Helical minibinder against an isoaspartyl peptidase: mutant notes

The binder covers a surface that mixes aromatic and charged groups: exposed tyrosines and tryptophans, a few leucines and phenylalanines, and arginines near the rim. It belongs to an isoaspartyl peptidase from Oscillospiraceae, and the chain used here may be a single domain of that protein. The binder is a 94-residue bundle of three helices. Structures and effects on binding alike are computed by a structure prediction model; nothing here is measured.

Target sequence: MKYIVHKRFKNKAICGDVNLPALTECESYDGFITYEGKTICCETSENAHQYFSRNDDGMGMVRGHLTQSIQKALSKRDSDYQDRWDMVWDDNVCKKYKRTDYEDYWLWNHEFFHASIDDLRHIAQLVGVKEVM
Starting binder sequence: SSISEDLQKIKKPLKKIREELEELDKLSVDEKEEVLESAAFNLNFMSLKLESIEEEPLDEEQEAAVQQVTEQVEQLQVQVDELMEIVAEERAAQ

Predicted starting complex, target first:
């Protein structure tokens, strides 16, 4: 499994201080993101989701942009907030990434972070992300 | 929707996440990783929602309610981070 840095990672990694610019290609080893044999962070960590994207398909930069933009759009408390959420609840693509074991409130399942680019573009357009790549 | 309603849309799922973390030891390593990954992402998302709520003018009761939920989110984020390290070690041992 391959990762790409979608946002400069200038933080303390498990291996120590690192500075990984965007577009740096990283590897997966034993559940960790690694770079040049150095252990950076757990693949499931918040740091992994914020700074790294799965890149086996070469679309990691796009995936990182779309997931972050969708989160921001759904958090924005403007006049469209409720309508935007109503559309998400009704959308069959969004439902693929909803946890089905908790119906009363929206929780994303673990697949959302790794969703297909086509699905991410669909969701992004639905929620009003202006730069859909 | 009101600030109180939006806080309930955070508080109720937080309780679900907390209950899942309490039952994590009953799951396989693969299942633990899925639960923790979903929890980490949703907790980060809840933090973004709280930040957006805090941008609005809030009275004292609303500020206290937001702060209480923020502390709950942060507490769970710490717990998830600790559990992720444990589960990563468990996977490496397999």

In the starting model, the binder's helix 1 lies along the target's Tyr102, Tyr105 and Leu107, with Glu20 in a salt bridge to Arg99. Helix 2 covers Gln71, Leu74, Trp85 and Trp108, and the loop after it brings Glu56 to Arg77. Helix 3 touches Phe32, Thr44 and Ser45 more lightly. Each mutant below is built on the parent sequence, meaning the best design so far. Where the model cannot place a mutant with confidence, its new contacts are unknown, and only the old ones can guide an explanation.

1. Mutant 1 carries two changes, Glu20 to Gln in helix 1 and Asn42 to Val in helix 2. The modelled interaction gets much weaker, and the parent sequence stays. Glu20 forms a salt bridge with the target's Arg99, while Asn42 packs on Leu107 and Trp108 and hydrogen-bonds to the backbone of Trp108. No reliable pose replaces these contacts. Gln has no charge to offer Arg99 and Val cannot hydrogen-bond through its side chain, which probably hurts, though the two effects cannot be separated.

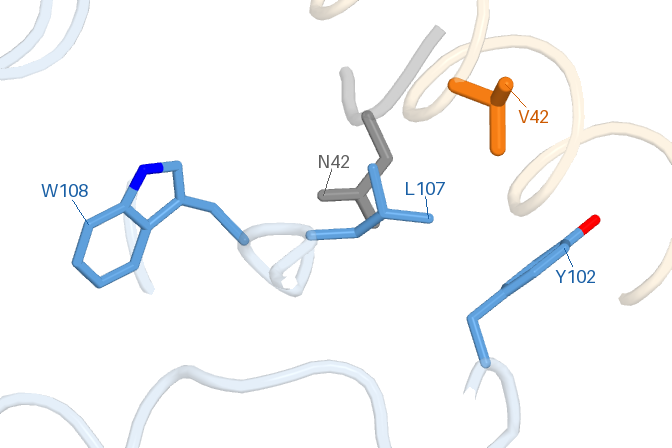
Asn42 to Val beside the target's Tyr102, Leu107 and Trp108, with the old side chain in gray, the new one in orange and target residues in blue. Here and below, any dashes link polar atoms that lie close in one sampled model; the text goes by what most predictions agree on, which may be fewer bonds.

2. Pro13 to Gln in helix 1 is paired with Glu34 to Asp in helix 2. Again the modelled interaction becomes much weaker, so neither change is kept. Pro13 packs on the target's Tyr102, Tyr105 and Leu107, and Glu34 packs on His110; the mutant's pose is too uncertain to show what follows. A likely factor is that Gln puts a polar group against a largely aromatic patch, but the shorter Asp may contribute too.

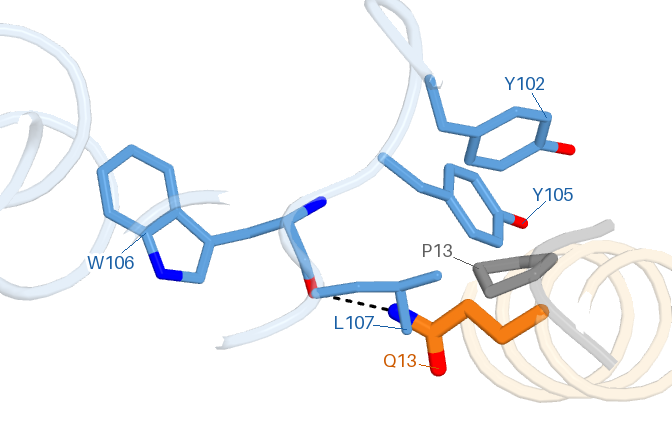
Pro13 to Gln, with the target's Tyr102, Tyr105, Trp106 and Leu107.

3. The next mutant has Glu33 to Leu and Ile53 to Lys, both in helix 2. Its modelled interaction is much weaker than the parent's, and the parent sequence is unchanged. Glu33 makes only slight contact with the target's Thr44, whereas Ile53 packs on Arg77. Lys53 would bring a positive charge towards that arginine, a plausible source of repulsion, although the model settles on no dependable pose that could confirm it.

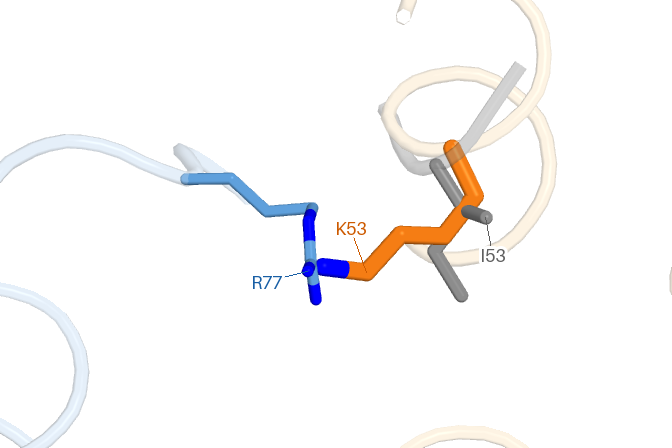
Ile53 to Lys near the target's Arg77, the variant laid onto the earlier design's pose.

4. Here Asn42 to Gln and Phe45 to Leu are combined in helix 2. The modelled interaction weakens greatly and the parent sequence is retained. Phe45 packs on the target's Gln71, Leu74, Trp85 and Trp108, next to Asn42's contacts with Leu107 and Trp108. In the mutant the binder sits differently: Leu45 only grazes Met61, and Gln42 has no lasting partner. Leu is smaller than Phe and lacks its aromatic ring, which may loosen the hold on this patch.

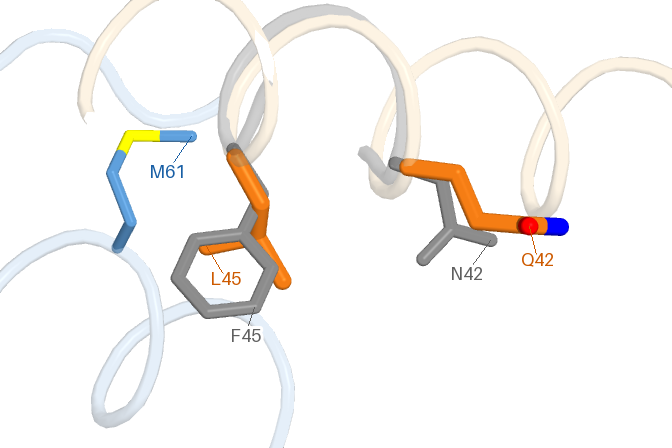
Phe45 to Leu and Asn42 to Gln, with the target's Met61 and the old binder laid onto the new pose.

5. Mutant 5 joins Asn44 to Asp in helix 2 with Glu56 to Arg in the following loop. A much weaker modelled interaction results, and both changes are dropped. Asn44 hydrogen-bonds to the target's Gln71; Glu56 packs on Arg77 and forms a salt bridge with it. Arg56 would reverse the charge and set like against like, a probable penalty. The pose is unclear, and the share due to Asp44 is unknown.

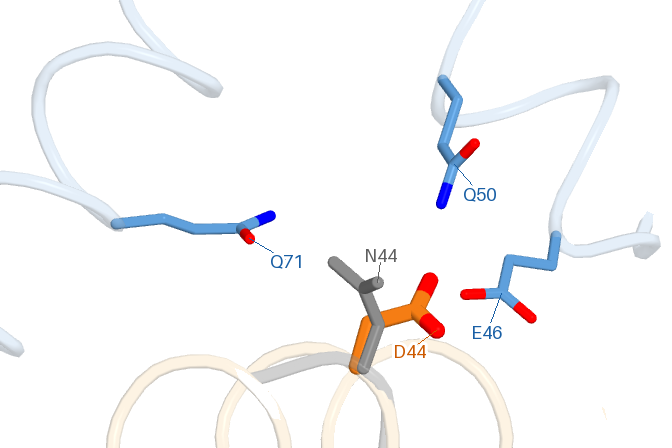
Asn44 to Asp near the target's Glu46, Gln50 and Gln71, the variant laid onto the earlier design's pose.

6. Two asparagines in helix 2 are lengthened together: Asn42 to Gln and Asn44 to Gln. The modelled interaction falls off sharply, leaving the parent sequence as it was. Asn42 serves the target's Leu107 and Trp108, and Asn44 reaches Gln71. Gln keeps the same amide group on a longer side chain, so chemical type alone does not preserve the interface; the extra length may fit poorly. No confident new contacts are available to test this.

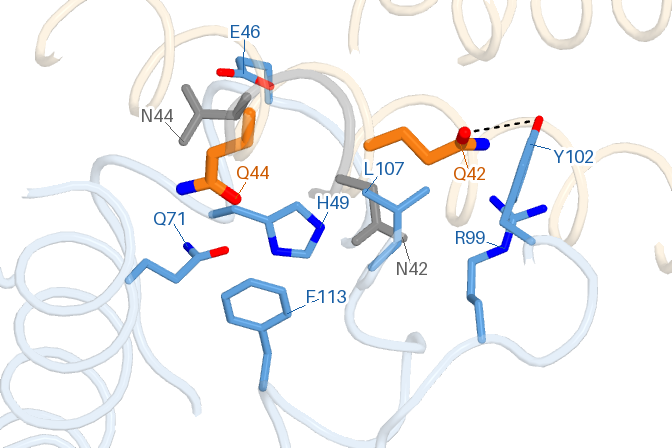
Asn42 to Gln and Asn44 to Gln, with the target's Glu46, His49, Gln71, Arg99, Tyr102, Leu107 and Phe113.

7. Lys16 to Val in helix 1 comes with Lys49 to Ile in helix 2. The modelled interaction is about as strong as before, and the parent sequence is kept. Lys16 packs on the target's Tyr102 but lies near the like-charged Arg99. Val16 still packs on Tyr102 without that charge, and Ile49 and Phe45 now pack on Ser75. Against this, Lys12 loses a backbone hydrogen bond to Tyr102 and Pro13 its packing there, so gains and losses may roughly cancel.

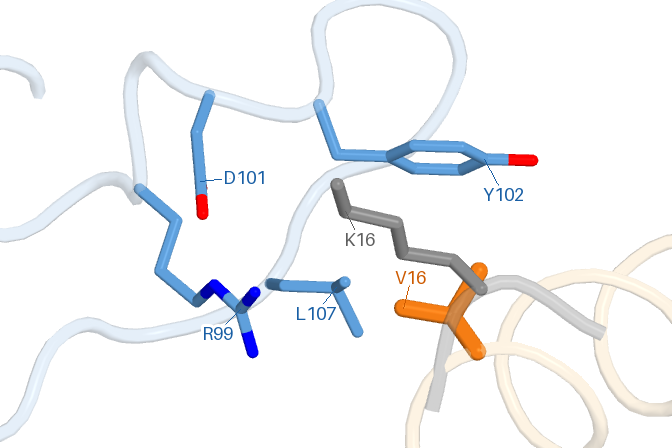
Lys16 to Val, with the target's Arg99, Asp101, Tyr102 and Leu107.

8. This mutant has Asn42 to Ser and Leu48 to Lys, both in helix 2. The modelled interaction gets much weaker, and the parent sequence carries on unaltered. Leu48 packs on the target's Gln71, and Asn42 on Leu107 and Trp108. Ser is still polar but much smaller than Asn, so it probably fills the space less well. Lys48 adds a charge where a nonpolar side chain sat, and its separate effect cannot be told.

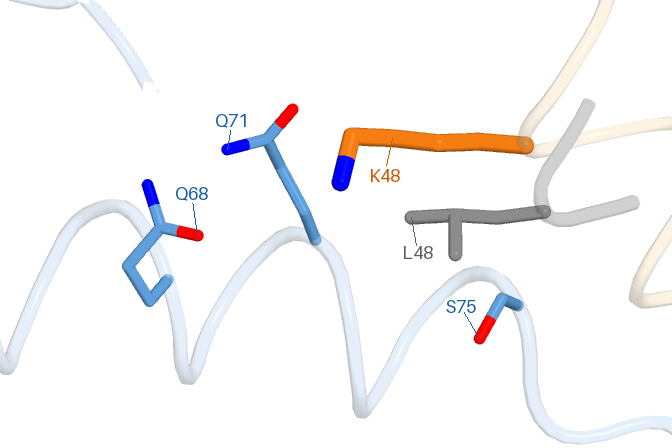
Leu48 to Lys, with the target's Gln68, Gln71 and Ser75.

9. Ile17 to Asp in helix 1 is tried with Glu56 to Asn in the loop. It leaves the modelled interaction much weaker, so the parent sequence stands. Ile17 makes marginal contact with the target's Leu107, while Glu56 holds Arg77 through packing and a salt bridge. Asn56 carries no charge and cannot form that salt bridge, a likely loss. Asp17 also puts a charge near a leucine, and the uncertain pose does not divide the blame.

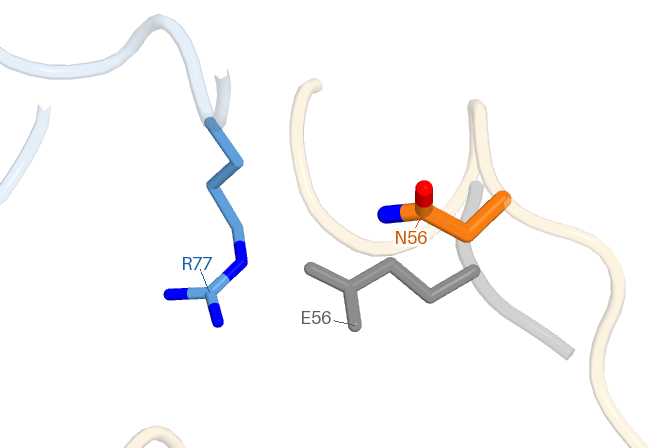
Glu56 to Asn beside the target's Arg77.

10. Mutant 10 pairs Glu20 to Arg in helix 1 with Phe41 to Trp in helix 2. The modelled interaction is much weaker, and neither change is adopted. Arg20 now sits near the target's Arg99, so a salt bridge gives way to probable repulsion. Phe41 packs on Gln71, Trp108 and Phe112, but Trp41 packs on Phe113 instead. Lys9, Lys12 and Pro13 lose contacts with Tyr105 or Tyr102, and a new backbone hydrogen bond from Ser1 to Arg77 does not make up for it.

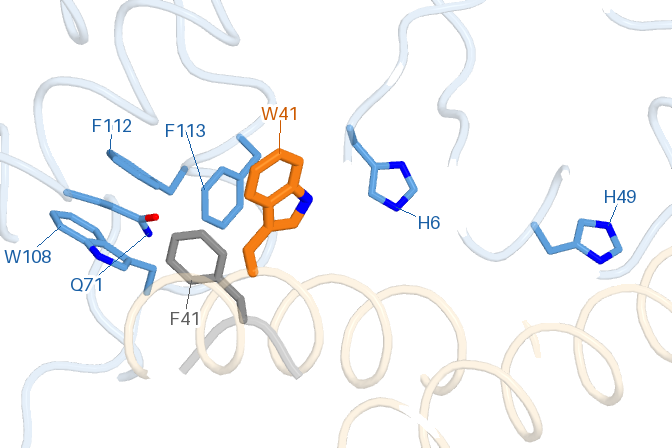
Phe41 to Trp, with the target's His6, His49, Gln71, Trp108, Phe112 and Phe113.

11. Lys16 to Ile in helix 1 joins Lys49 to Ala in helix 2. There is little change in the modelled interaction, and the parent sequence remains in place. Ile16 packs on the target's Tyr102, Tyr105 and Leu107, a wider nonpolar contact than Lys16 makes. Ala49 only brushes Ser75. Met84 gains packing on Cys42, but Lys9, Lys12 and Pro13 give up contacts with Tyr105 or Tyr102, which may offset the benefit.

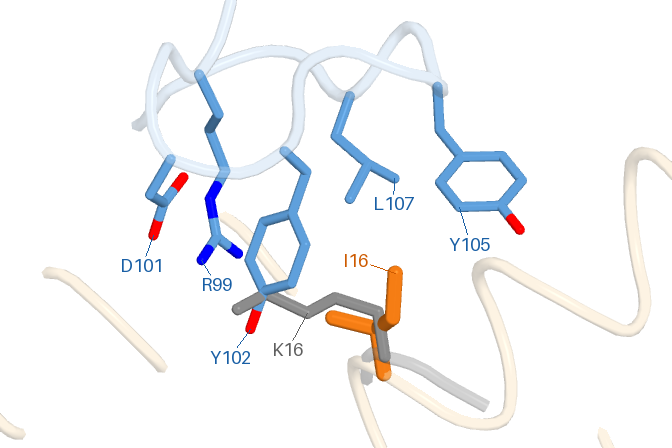
Lys16 to Ile, with the target's Arg99, Asp101, Tyr102, Tyr105 and Leu107.

12. Asn42 to Lys and Phe45 to Leu are made together in helix 2. The modelled interaction becomes far weaker, and the parent sequence is again retained. The original pair covers the target's Leu107 and Trp108 on one side and Gln71, Leu74 and Trp85 on the other. Lys42 would place a charge against Leu107 and Trp108, a probable mismatch, while Leu45 gives up an aromatic ring. The model offers no trustworthy pose to separate them.

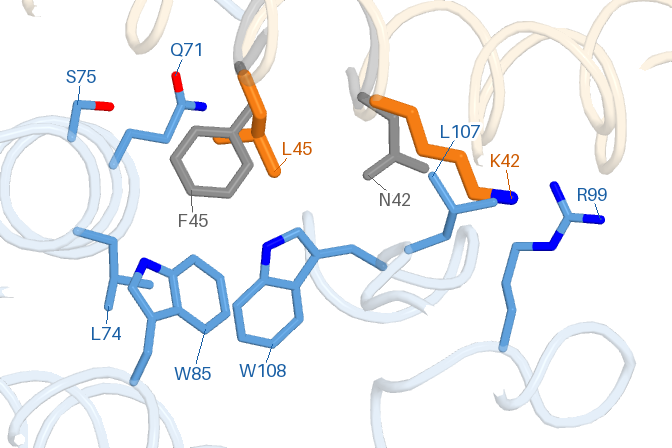
Phe45 to Leu and Asn42 to Lys, with the target's Gln71, Leu74, Ser75, Trp85, Arg99, Leu107 and Trp108, the variant laid onto the earlier design's pose.

13. Lys16 to Leu in helix 1 is combined with Ala88 to Phe in helix 3. The modelled interaction gets plainly weaker, though it does not collapse, and the parent sequence stays. Leu16 still packs on the target's Tyr102. Phe88 extends Ala88's contact with Phe32 to Asp30 and Gly31. Lys12 and Pro13 lose contacts with Tyr102, but similar losses accompany Val16 and Ile16 without a penalty, so the contacts do not really explain this result.

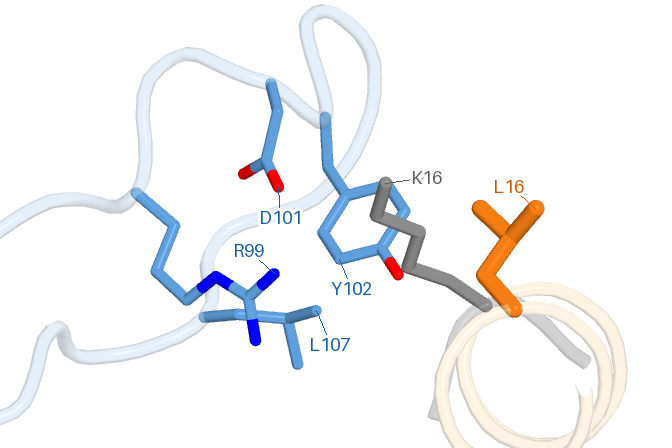
Lys16 to Leu, with the target's Arg99, Asp101, Tyr102 and Leu107.

14. The changes in this mutant are Asn42 to Leu and Asn44 to Tyr, both in helix 2. A much weaker modelled interaction follows, and the parent sequence is not altered. Leu42 could still offer nonpolar contact to the target's Leu107 and Trp108 but not the side-chain hydrogen bond to the Trp108 backbone. Tyr44 is far bulkier than the Asn that bonds to Gln71. Either could plausibly disturb the fit; no firm pose shows which does.

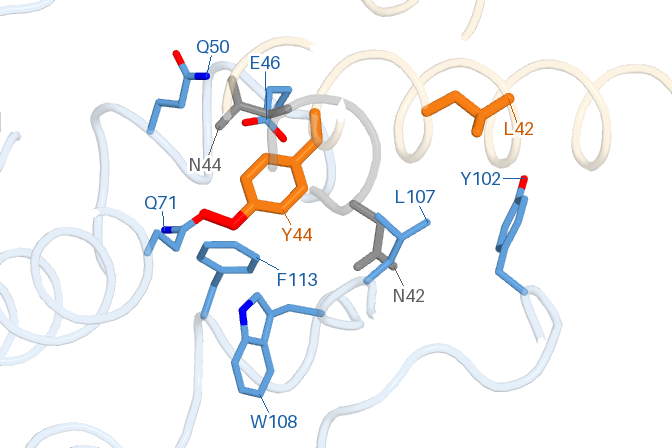
Asn44 to Tyr and Asn42 to Leu, with the target's Glu46, Gln50, Gln71, Tyr102, Leu107, Trp108 and Phe113.

15. Pro13 to Ala and Lys16 to Phe change neighbouring turns of helix 1. The modelled interaction gets stronger, and both changes enter the parent sequence. Phe16 packs on the target's Arg99, Asp101, Tyr102 and Leu107, where Lys16 packed on Tyr102 alone beside a like charge. Ala13 keeps its packing on Tyr102 and Tyr105 and adds a backbone hydrogen bond to Tyr102, while Lys12 loses its own contacts there. The broad aromatic face of Phe16 probably helps, but Ala13 may share the credit.

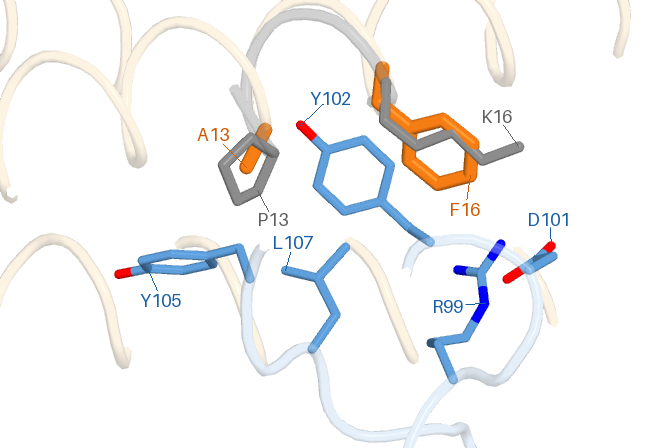
Lys16 to Phe and Pro13 to Ala, with the target's Arg99, Asp101, Tyr102, Tyr105 and Leu107.

16. On this updated parent, Ile3 to Val in helix 1 accompanies Asn42 to Arg in helix 2. The modelled interaction is much weaker, and the parent sequence keeps Ala13 and Phe16 without further change. Ile3 scarcely meets the target's Arg77, and Val is a mild substitution. Arg42 is long and charged where Asn42 packs on Leu107 and Trp108, so it is the likelier problem, though the pair is untested apart and the pose is unreliable.

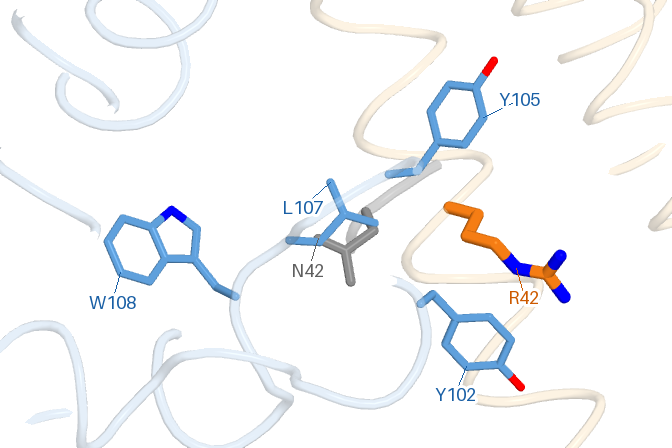
Asn42 to Arg, with the target's Tyr102, Tyr105, Leu107 and Trp108.

17. Phe41 to Lys and Phe45 to His are both in helix 2. The modelled interaction gets stronger, and both changes join the parent sequence. His45 keeps Phe45's packing on the target's Gln71, Leu74, Trp85 and Trp108 and adds hydrogen bonds to Trp108 and the Gln71 backbone, a plausible gain from a ring that is also polar. Lys41 keeps packing only on Phe113, with a new backbone hydrogen bond to Gln71. Its own contribution is unclear.

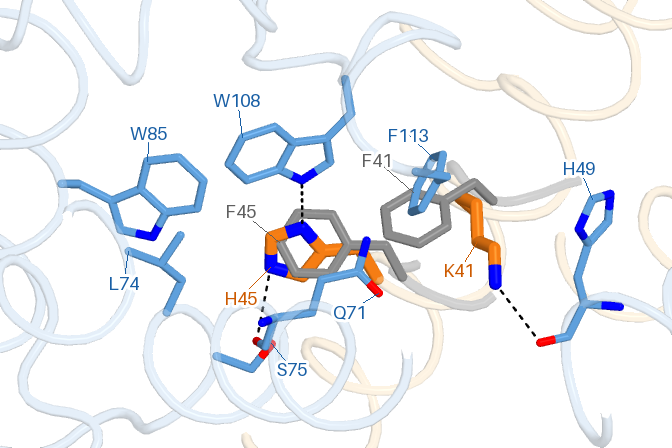
Phe45 to His and Phe41 to Lys, with the target's His49, Gln71, Leu74, Ser75, Trp85, Trp108 and Phe113.

The best design is therefore the last parent sequence, with Ala13, Phe16, Lys41 and His45. Its modelled interaction is much stronger than that of the starting design, and its predicted interface is confident.

Final binder sequence: SSISEDLQKIKKALKFIREELEELDKLSVDEKEEVLESAAKNLNHMSLKLESIEEEPLDEEQEAAVQQVTEQVEQLQVQVDELMEIVAEERAAQ

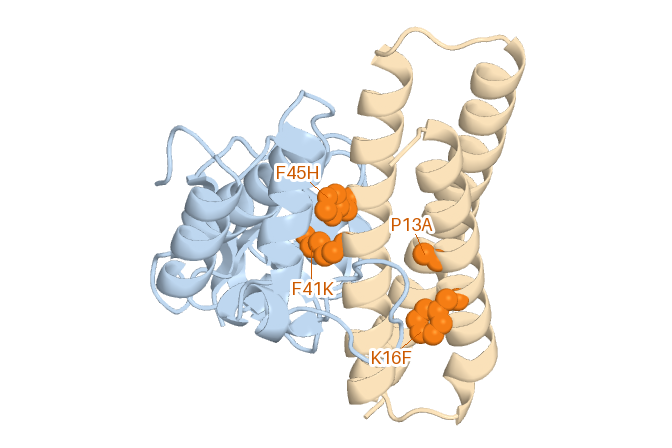
The whole final complex, with the target in pale blue, the binder in pale orange and the side chains that differ from the start as orange spheres.

What this target wants from a binder, as far as the predictions go, is a close match to its aromatic patch and opposite charge at its arginines. Position 42 favors Asn, which packs on the target's Leu107 and Trp108 and bonds to the Trp108 backbone; larger, smaller, nonpolar and charged replacements all coincide with much weaker predictions, though always alongside another change. Position 45 favors an aromatic ring, best as His in the combination tried, and Leu does poorly. Asn44, near Gln71, also appears best left alone.

In helix 1, position 16 favors Phe over Lys, with Val and Ile roughly neutral and Leu uncertain because Phe88 came with it. Position 13 tolerates small, nonpolar Ala beside Phe16, while Gln is best avoided. Acidic side chains suit positions 20 and 56, facing Arg99 and Arg77; neutral or positive replacements there go with much weaker predictions, and a positive charge at position 53 looks risky for the same reason. Position 41 accepts Lys alongside His45, but the contacts do not say why. Since every mutant carries two changes, these preferences are best read as leads for single-change tests.